The target was a bacterial putative pre-16S rRNA nuclease.

Target sequence: MDILKALGVDYGEVRIGIACSDDLGMFAHPLETVQACEANPIARIAEIIDQKSIEIIVIGMPRSLDGSYGKAAQKVSDFVDKITSAMPTIKVVTQDERFTTTLAQQKLHDAGHSIKSSRHLIDQAAAVEILQSYLDGKKYEPT

Starting nanobody (VHH), numbered sequentially along the chain: DVQLVESGGGLVQPGGSLRLSCAASESIANSYLMAWYRQGPGEQRELVAVIYRSGSTRYADSVKGRFTISRDNAKNMVYLLMSNLRPEDTAVYYCNRDFEPPWGQGTQVTVSS

A model of the two together, with the target as the first chain:
Amino acid sequence: MDILKALGVDYGEVRIGIACSDDLGMFAHPLETVQACEANPIARIAEIIDQKSIEIIVIGMPRSLDGSYGKAAQKVSDFVDKITSAMPTIKVVTQDERFTTTLAQQKLHDAGHSIKSSRHLIDQAAAVEILQSYLDGKKYEPT
Amino acid sequence: DVQLVESGGGLVQPGGSLRLSCAASESIANSYLMAWYRQGPGEQRELVAVIYRSGSTRYADSVKGRFTISRDNAKNMVYLLMSNLRPEDTAVYYCNRDFEPPWGQGTQVTVSS
């Protein structure tokens, strides 16, 4: 009851990384990469939410290196608006993802993947980091 | 581009029933979902019902227990069975594939005593 089944989302105009929490809300796992131009991303996300009984979406909110919100953040906000319009009962929270994609790239590079061959894995790994950061914050929230 | 043609609307008294139909110009078997929306006068279009590829369904709270969405993939048809209609259900009803354009002309449902 206290822990919601959550979906992590790393939004991009071309590719969207998806991660899912375990049933105990402790660990984020990669799920898939949705191709925005070849798939209907809102409809696919709605299908995943139904299949996995998701109750909350955690979506990354990018910042520029100086900490400001720019055009990328506006695109995420527009995407959240579309999600909320399509699925009005789903909870959506944003998570600051400054540097998250770079970290995911470094982790995959350290494991021996090239940047080109790992682009969809990078999106999923970024979604995992976004969701895991949210889940870790929930564990330490004041009561 | 898929074309969606809604039909089956009309004038009905409160408590009555209607069945809306939506004919799709392309196969809907592999769509992620099909949906019905409605738009009342001066209002924004709102989601009413969804049916996923799995057959799973979801409904707006305002219509739960009264409306049933279904689909016939062989005929490329989507249906909305509306029961126990109320004046608040008066709207133009639109079917939709995968939450994307295009939108059809819709079908008017008017619930009036």

All structures and effects reported here came from computational prediction of the interface, not from measurement.

The first design combined the binder mutations Tyr32His and Arg58Leu, and it underperformed the starting nanobody in silico. Tyr32, in CDR1, had rested against target Ala39, Ala43 and Arg44, while Arg58, in CDR2, had formed a salt bridge with target Asp50. The variant could not be placed reliably on the target, so its new contacts were unknown. Histidine offers a smaller, more polar ring and leucine cannot pair with a carboxylate, but the effects of the two mutations could not be separated.

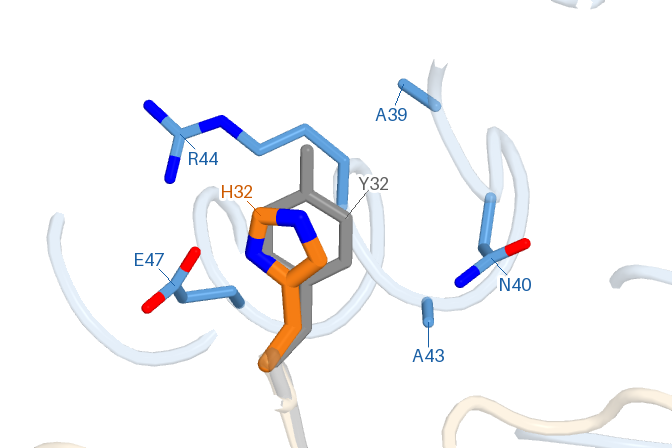
Tyr32His, overlaid on the earlier design's pose, with the old side chain in gray, the new one in orange and target Ala39, Asn40, Ala43, Arg44 and Glu47 in blue. These views use one predicted model apiece and draw its polar contacts as dashes; the description keeps to bonds found in a majority of the models.

Leu33Tyr and Phe99Gly, also introduced into the starting nanobody, were predicted to destabilize the complex. Binder Leu33 had touched target Ala43, and Phe99, in CDR3, had covered a nonpolar patch formed by target Ile42, Ala43, Ala46 and Ala86. No dependable binding mode emerged. Glycine would leave that patch uncovered and tyrosine might crowd Ala43, so either mutation could have contributed.

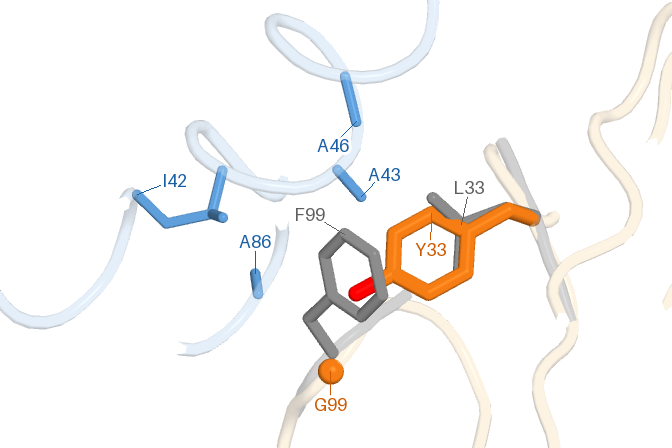
Phe99Gly and Leu33Tyr, overlaid on the earlier design's pose, with target Ile42, Ala43, Ala46 and Ala86.

A design carrying Tyr32Val alone underperformed the starting sequence in silico. Its position on the target was uncertain. Valine is hydrophobic but much shorter than tyrosine, and it may have been unable to reach the surface that the ring had covered across target Ala39, Ala43 and Arg44.

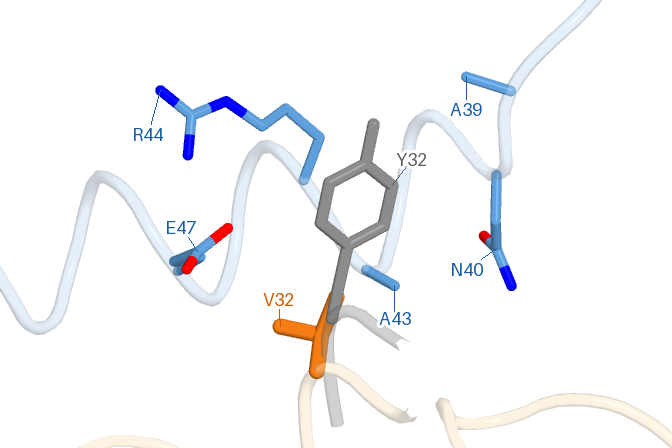
Tyr32Val with target Ala39, Asn40, Ala43, Arg44 and Glu47.

Pairing Tyr32Ile with Phe99Tyr was predicted to stabilize the complex relative to the start, and this became the best design so far. Ile32 kept the contacts with target Ala43 and Arg44 but exchanged Ala39, in a loop, for Glu47, farther along the helix. Tyr99 still lay against target Ile42, Ala43 and Ala86, lost Ala46 and gained a hydrogen bond to the backbone of Ala86. Isoleucine plausibly suited the alanine and the aliphatic stems of the two charged residues, while tyrosine preserved an aromatic ring and added a polar group. Neither mutation could be credited alone, and both were carried forward.

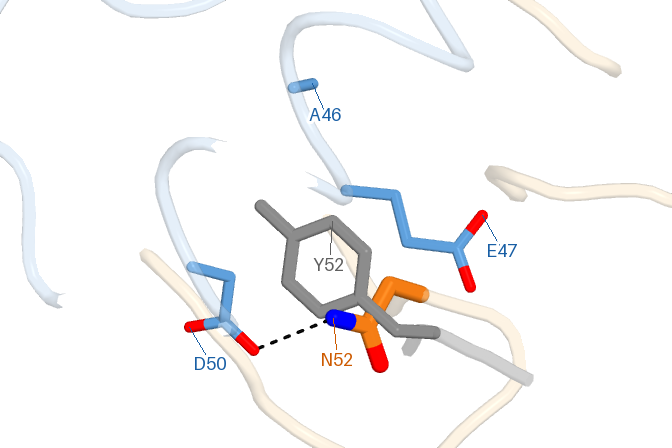
Tyr52Asn with target Ala46, Glu47 and Asp50.

That design came fifth in the series. The fourth, made just before it from the starting nanobody, carried Tyr52Asn and Asp98Asn and underperformed the start in silico, so neither mutation was kept. Binder Tyr52, in CDR2, had spanned target Ala46, Glu47 and Asp50, and Asp98, in CDR3, had contacted target Ala43. The prediction gave no trustworthy arrangement for the variant. Asparagine at position 52 would cover much less of the helix than an aromatic ring, whereas at position 98 it preserved the size but removed the charge.

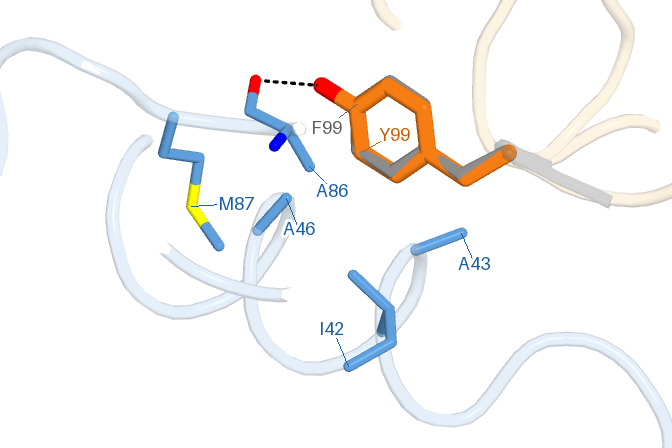
Phe99Tyr with target Ile42, Ala43, Ala46, Ala86 and Met87.

Adding Tyr52Ile and Tyr99Ile to the best design so far, which carried Ile32 and Tyr99, was predicted to destabilize the complex greatly. The mutations removed both the ring lying along target Ala46, Glu47 and Asp50 and the ring covering target Ile42, Ala43 and Ala86, and the binder no longer had a well-defined placement. Isoleucine lacks both a broad flat face and a hydroxyl group, which suggested that hydrophobicity alone was insufficient at one or both positions.

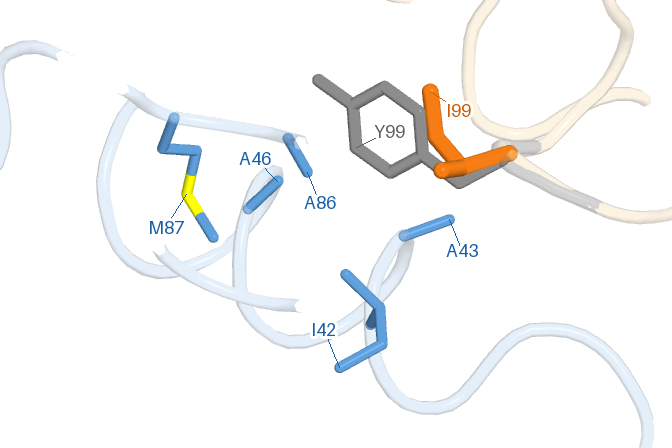
Tyr99Ile, overlaid on the earlier design's pose, with target Ile42, Ala43, Ala46, Ala86 and Met87.

With the single mutation Ile32Leu, the binder underperformed the best design so far by a wide margin in silico. Ile32 had fitted against target Ala43, Arg44 and Glu47, but no reliable contacts could be assigned to leucine. The two side chains are equal in size and differ in where they branch, so shape or backbone preference probably mattered here. Branching close to the backbone was unlikely to be the whole explanation, since valine shares it and had fared worse than tyrosine.

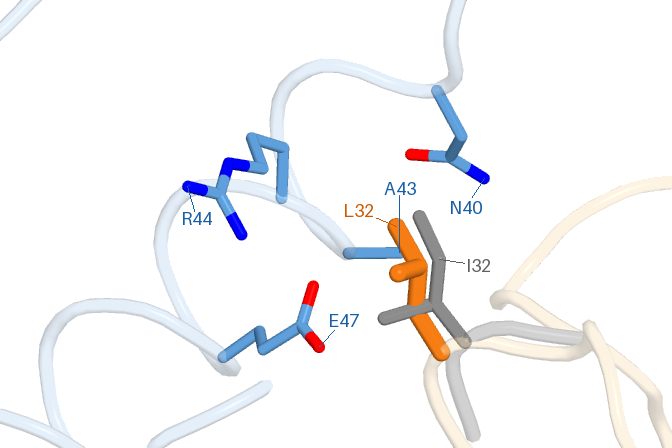
Ile32Leu with target Asn40, Ala43, Arg44 and Glu47.

Ile32Met together with Asp98Gln was predicted to be strongly destabilizing. In the best design so far, binder Asp98 lay against target Asn40 and formed a hydrogen bond with it, while Ile32 sat on the helix. The variant did not settle into a credible complex. Both replacements are longer and more flexible, and they might have disturbed the compact fit at position 32, the polar contact at position 98, or both.

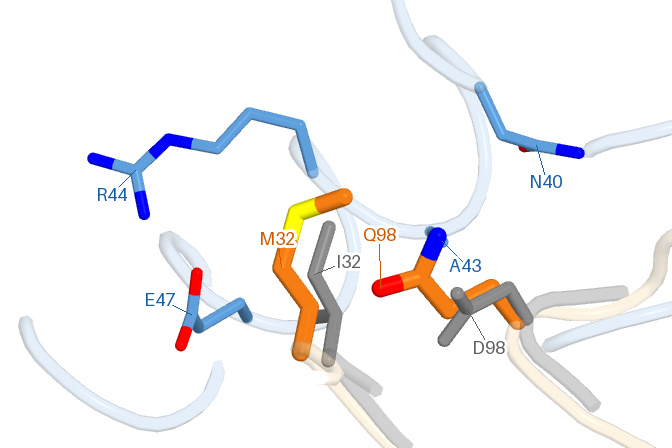
Ile32Met and Asp98Gln with target Asn40, Ala43, Arg44 and Glu47.

The design with Arg53Asp and Tyr99Val markedly underperformed the best design so far in silico. Binder Arg53, in CDR2, had formed a salt bridge with target Glu47, although it also lay near the like charge of target Arg44. Aspartate would relieve that repulsion but face Glu47 with another acid, and valine could neither cover as much of the patch around target Ile42 nor supply a side-chain hydrogen bond to Ala86. These remained inferences, because the variant's binding mode was unresolved.

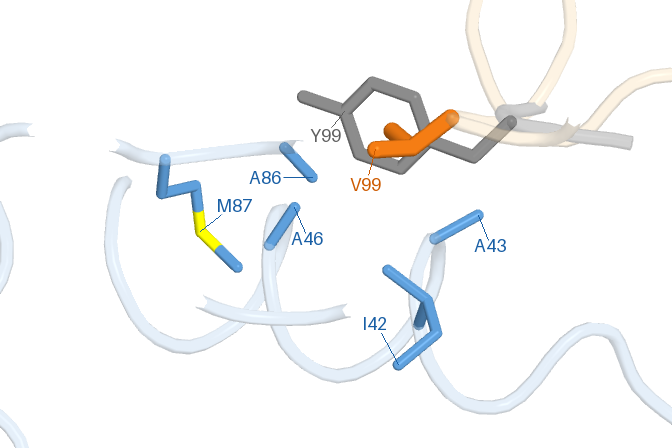
Tyr99Val with target Ile42, Ala43, Ala46, Ala86 and Met87.

Leu33Ile, made on its own, was predicted to destabilize the complex severely. Leu33, in CDR1, had contacted only target Ala43, yet the isoleucine variant could not be positioned with any certainty. That modest contact did not explain so large an effect. Moving the branch toward the backbone may have altered the local conformation or the support given to neighboring binder side chains.

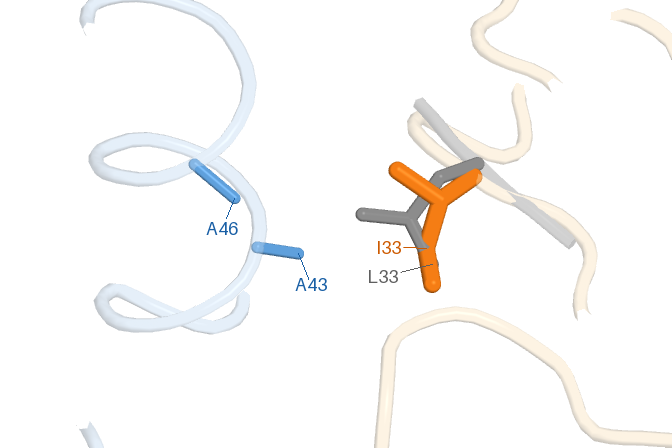
Leu33Ile with target Ala43 and Ala46.

A design carrying Arg58Glu as its only new mutation outperformed the best design so far in silico and replaced it. Binder Arg58 had formed a salt bridge with target Asp50, whereas Glu58 put a negative charge near that same carboxylate. The contacts did not account for the gain, since this exchange would ordinarily be unfavorable. The salt bridge was evidently dispensable in the prediction, and Glu58 was carried forward.

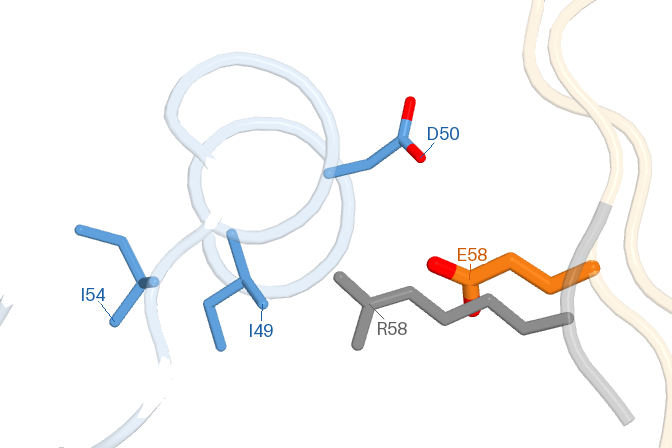
Arg58Glu with target Ile49, Asp50 and Ile54.

Ser56Thr and Glu100Ala, tested together on the Glu58 design, were predicted to destabilize the complex. Binder Ser56, in CDR2, had formed a hydrogen bond with target Asp50, and Glu100, in CDR3, had both rested on and hydrogen-bonded to target Asn40. Afterward, Thr56 only grazed Asp50 and Ala100 scarcely reached Asn40. Threonine retains a hydroxyl, but its extra methyl group may have turned it away, and alanine has no polar side chain to offer. The loss of either hydrogen bond could have explained the result.

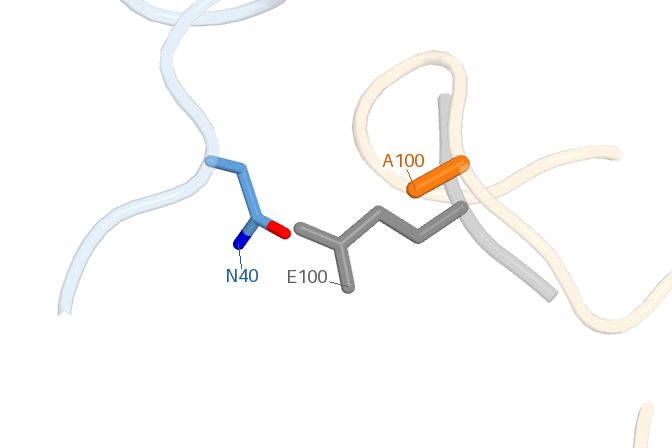
Glu100Ala with target Asn40.

Combining Tyr52Leu with Tyr99Arg gave a design that greatly underperformed the best design so far in silico. In the parent, Tyr52 lay along target Ala46, Glu47 and Asp50, and Tyr99 contacted target Ile42, Ala43 and Ala86, by then without its earlier hydrogen bond. No convincing complex was obtained for the variant. Arginine would bring a charge onto a nonpolar patch, and leucine would present less flat surface to the helix.

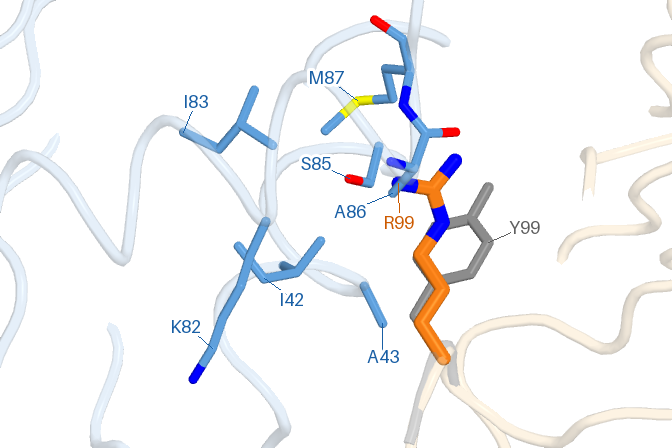
Tyr99Arg, overlaid on the earlier design's pose, with target Ile42, Ala43, Lys82, Ile83, Ser85, Ala86 and Met87.

The mutations Tyr52Phe and Asp98Glu were predicted to stabilize the complex, and both entered the best design so far. Phe52 kept the contacts with target Ala46, Glu47 and Asp50, suggesting that the ring mattered more than the hydroxyl. Asp98 had contacted target Ala43 in the immediate parent, whereas the longer Glu98 lay against both Asn40 and Ala43 and made a hydrogen bond to Asn40 involving the backbone. The neighboring binder residue Tyr99 also gained a contact with target Ala46. CDR3 may therefore have seated more closely, although neither mutation was tested alone.

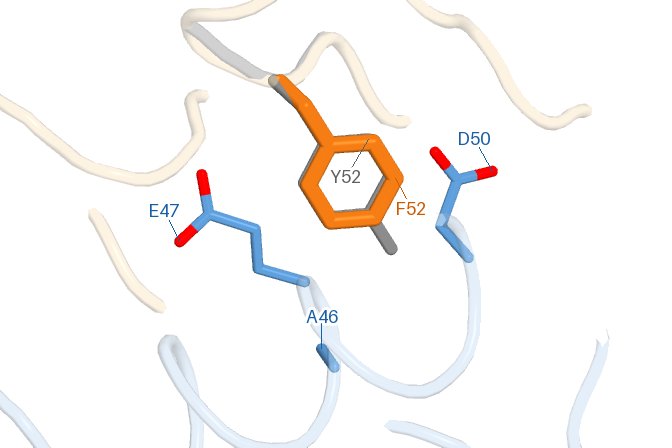
Tyr52Phe with target Ala46, Glu47 and Asp50.

When Ile32Met and Glu98His were added to that design, the result heavily underperformed it in silico. Ile32 had contacted target Ala43, Arg44 and Glu47, and Glu98 had engaged target Asn40 and Ala43, but the variant's placement was too doubtful to define new contacts. Histidine replaced a flexible acid with a largely neutral ring that may have fitted poorly beside Asn40. Methionine at position 32 had now accompanied two large losses, though each time alongside a mutation at position 98.

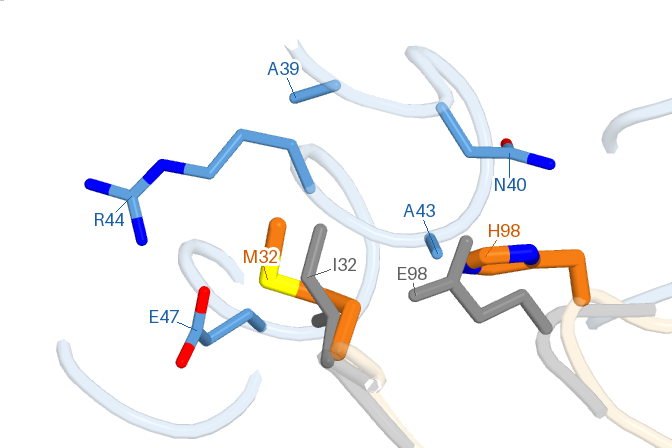
Ile32Met and Glu98His, overlaid on the earlier design's pose, with target Ala39, Asn40, Ala43, Arg44 and Glu47.

Glu98Asp and Tyr99Phe, which restored the starting CDR3, were predicted to destabilize the complex substantially relative to the best design so far. The shorter Asp98 lost the hydrogen bond to target Asn40 and made only glancing contact with Asn40 and Ala43. Phe99 remained on target Ile42, Ala43 and Ala86 but no longer reached Ala46. This was consistent with Glu98 and Tyr99 together holding the loop closer to the target, without showing which contributed more.

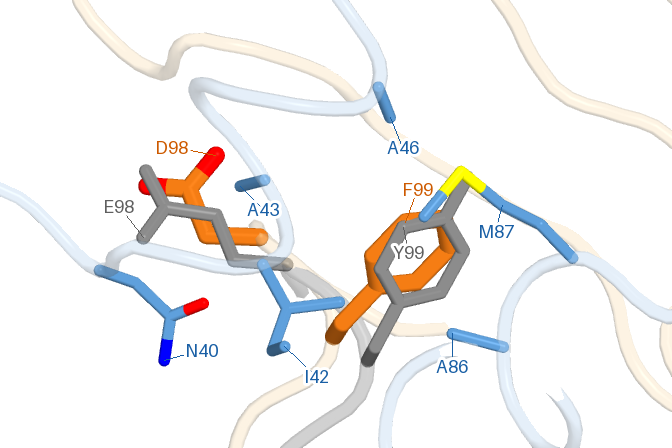
Tyr99Phe and Glu98Asp with target Asn40, Ile42, Ala43, Ala46, Ala86 and Met87.

The best design overall carried Tyr32Ile, Tyr52Phe, Arg58Glu, Asp98Glu and Phe99Tyr. It far outperformed the starting nanobody in silico, and its interface was predicted with confidence.

Final sequence: DVQLVESGGGLVQPGGSLRLSCAASESIANSILMAWYRQGPGEQRELVAVIFRSGSTEYADSVKGRFTISRDNAKNMVYLLMSNLRPEDTAVYYCNREYEPPWGQGTQVTVSS

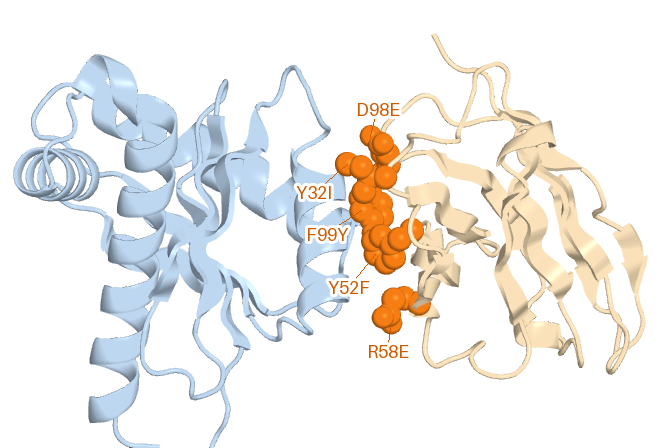
The whole final complex, with the target in pale blue, the binder in pale orange and the side chains that differ from the start as orange spheres.

Taken together, the predictions favored a binder that covered the target helix from Ile42 to Asp50, and the adjacent Ala86, with closely fitting nonpolar and aromatic side chains. In CDR1 they favored isoleucine at position 32 and leucine at position 33, both against target Ala43. They also favored aromatic rings at binder positions 52 and 99, with phenylalanine along target Ala46, Glu47 and Asp50 and tyrosine over target Ile42, Ala43, Ala46 and Ala86. Polar contacts surrounded this core in the best design, with binder Glu98 and Glu100 at target Asn40, Arg53 at target Glu47 and Ser56 at target Asp50, although none of these binder residues was varied alone. Glutamate was preferred to arginine at binder position 58, for reasons the contacts did not reveal.

The predictions most clearly disfavored valine or leucine at position 32 and isoleucine at position 33, where even an exchange between isomers was costly. On the less direct evidence of paired mutations, they also argued against removing the rings at positions 52 and 99, reversing the charge at position 53, and giving up the hydrogen bonds to target Asn40 and Asp50.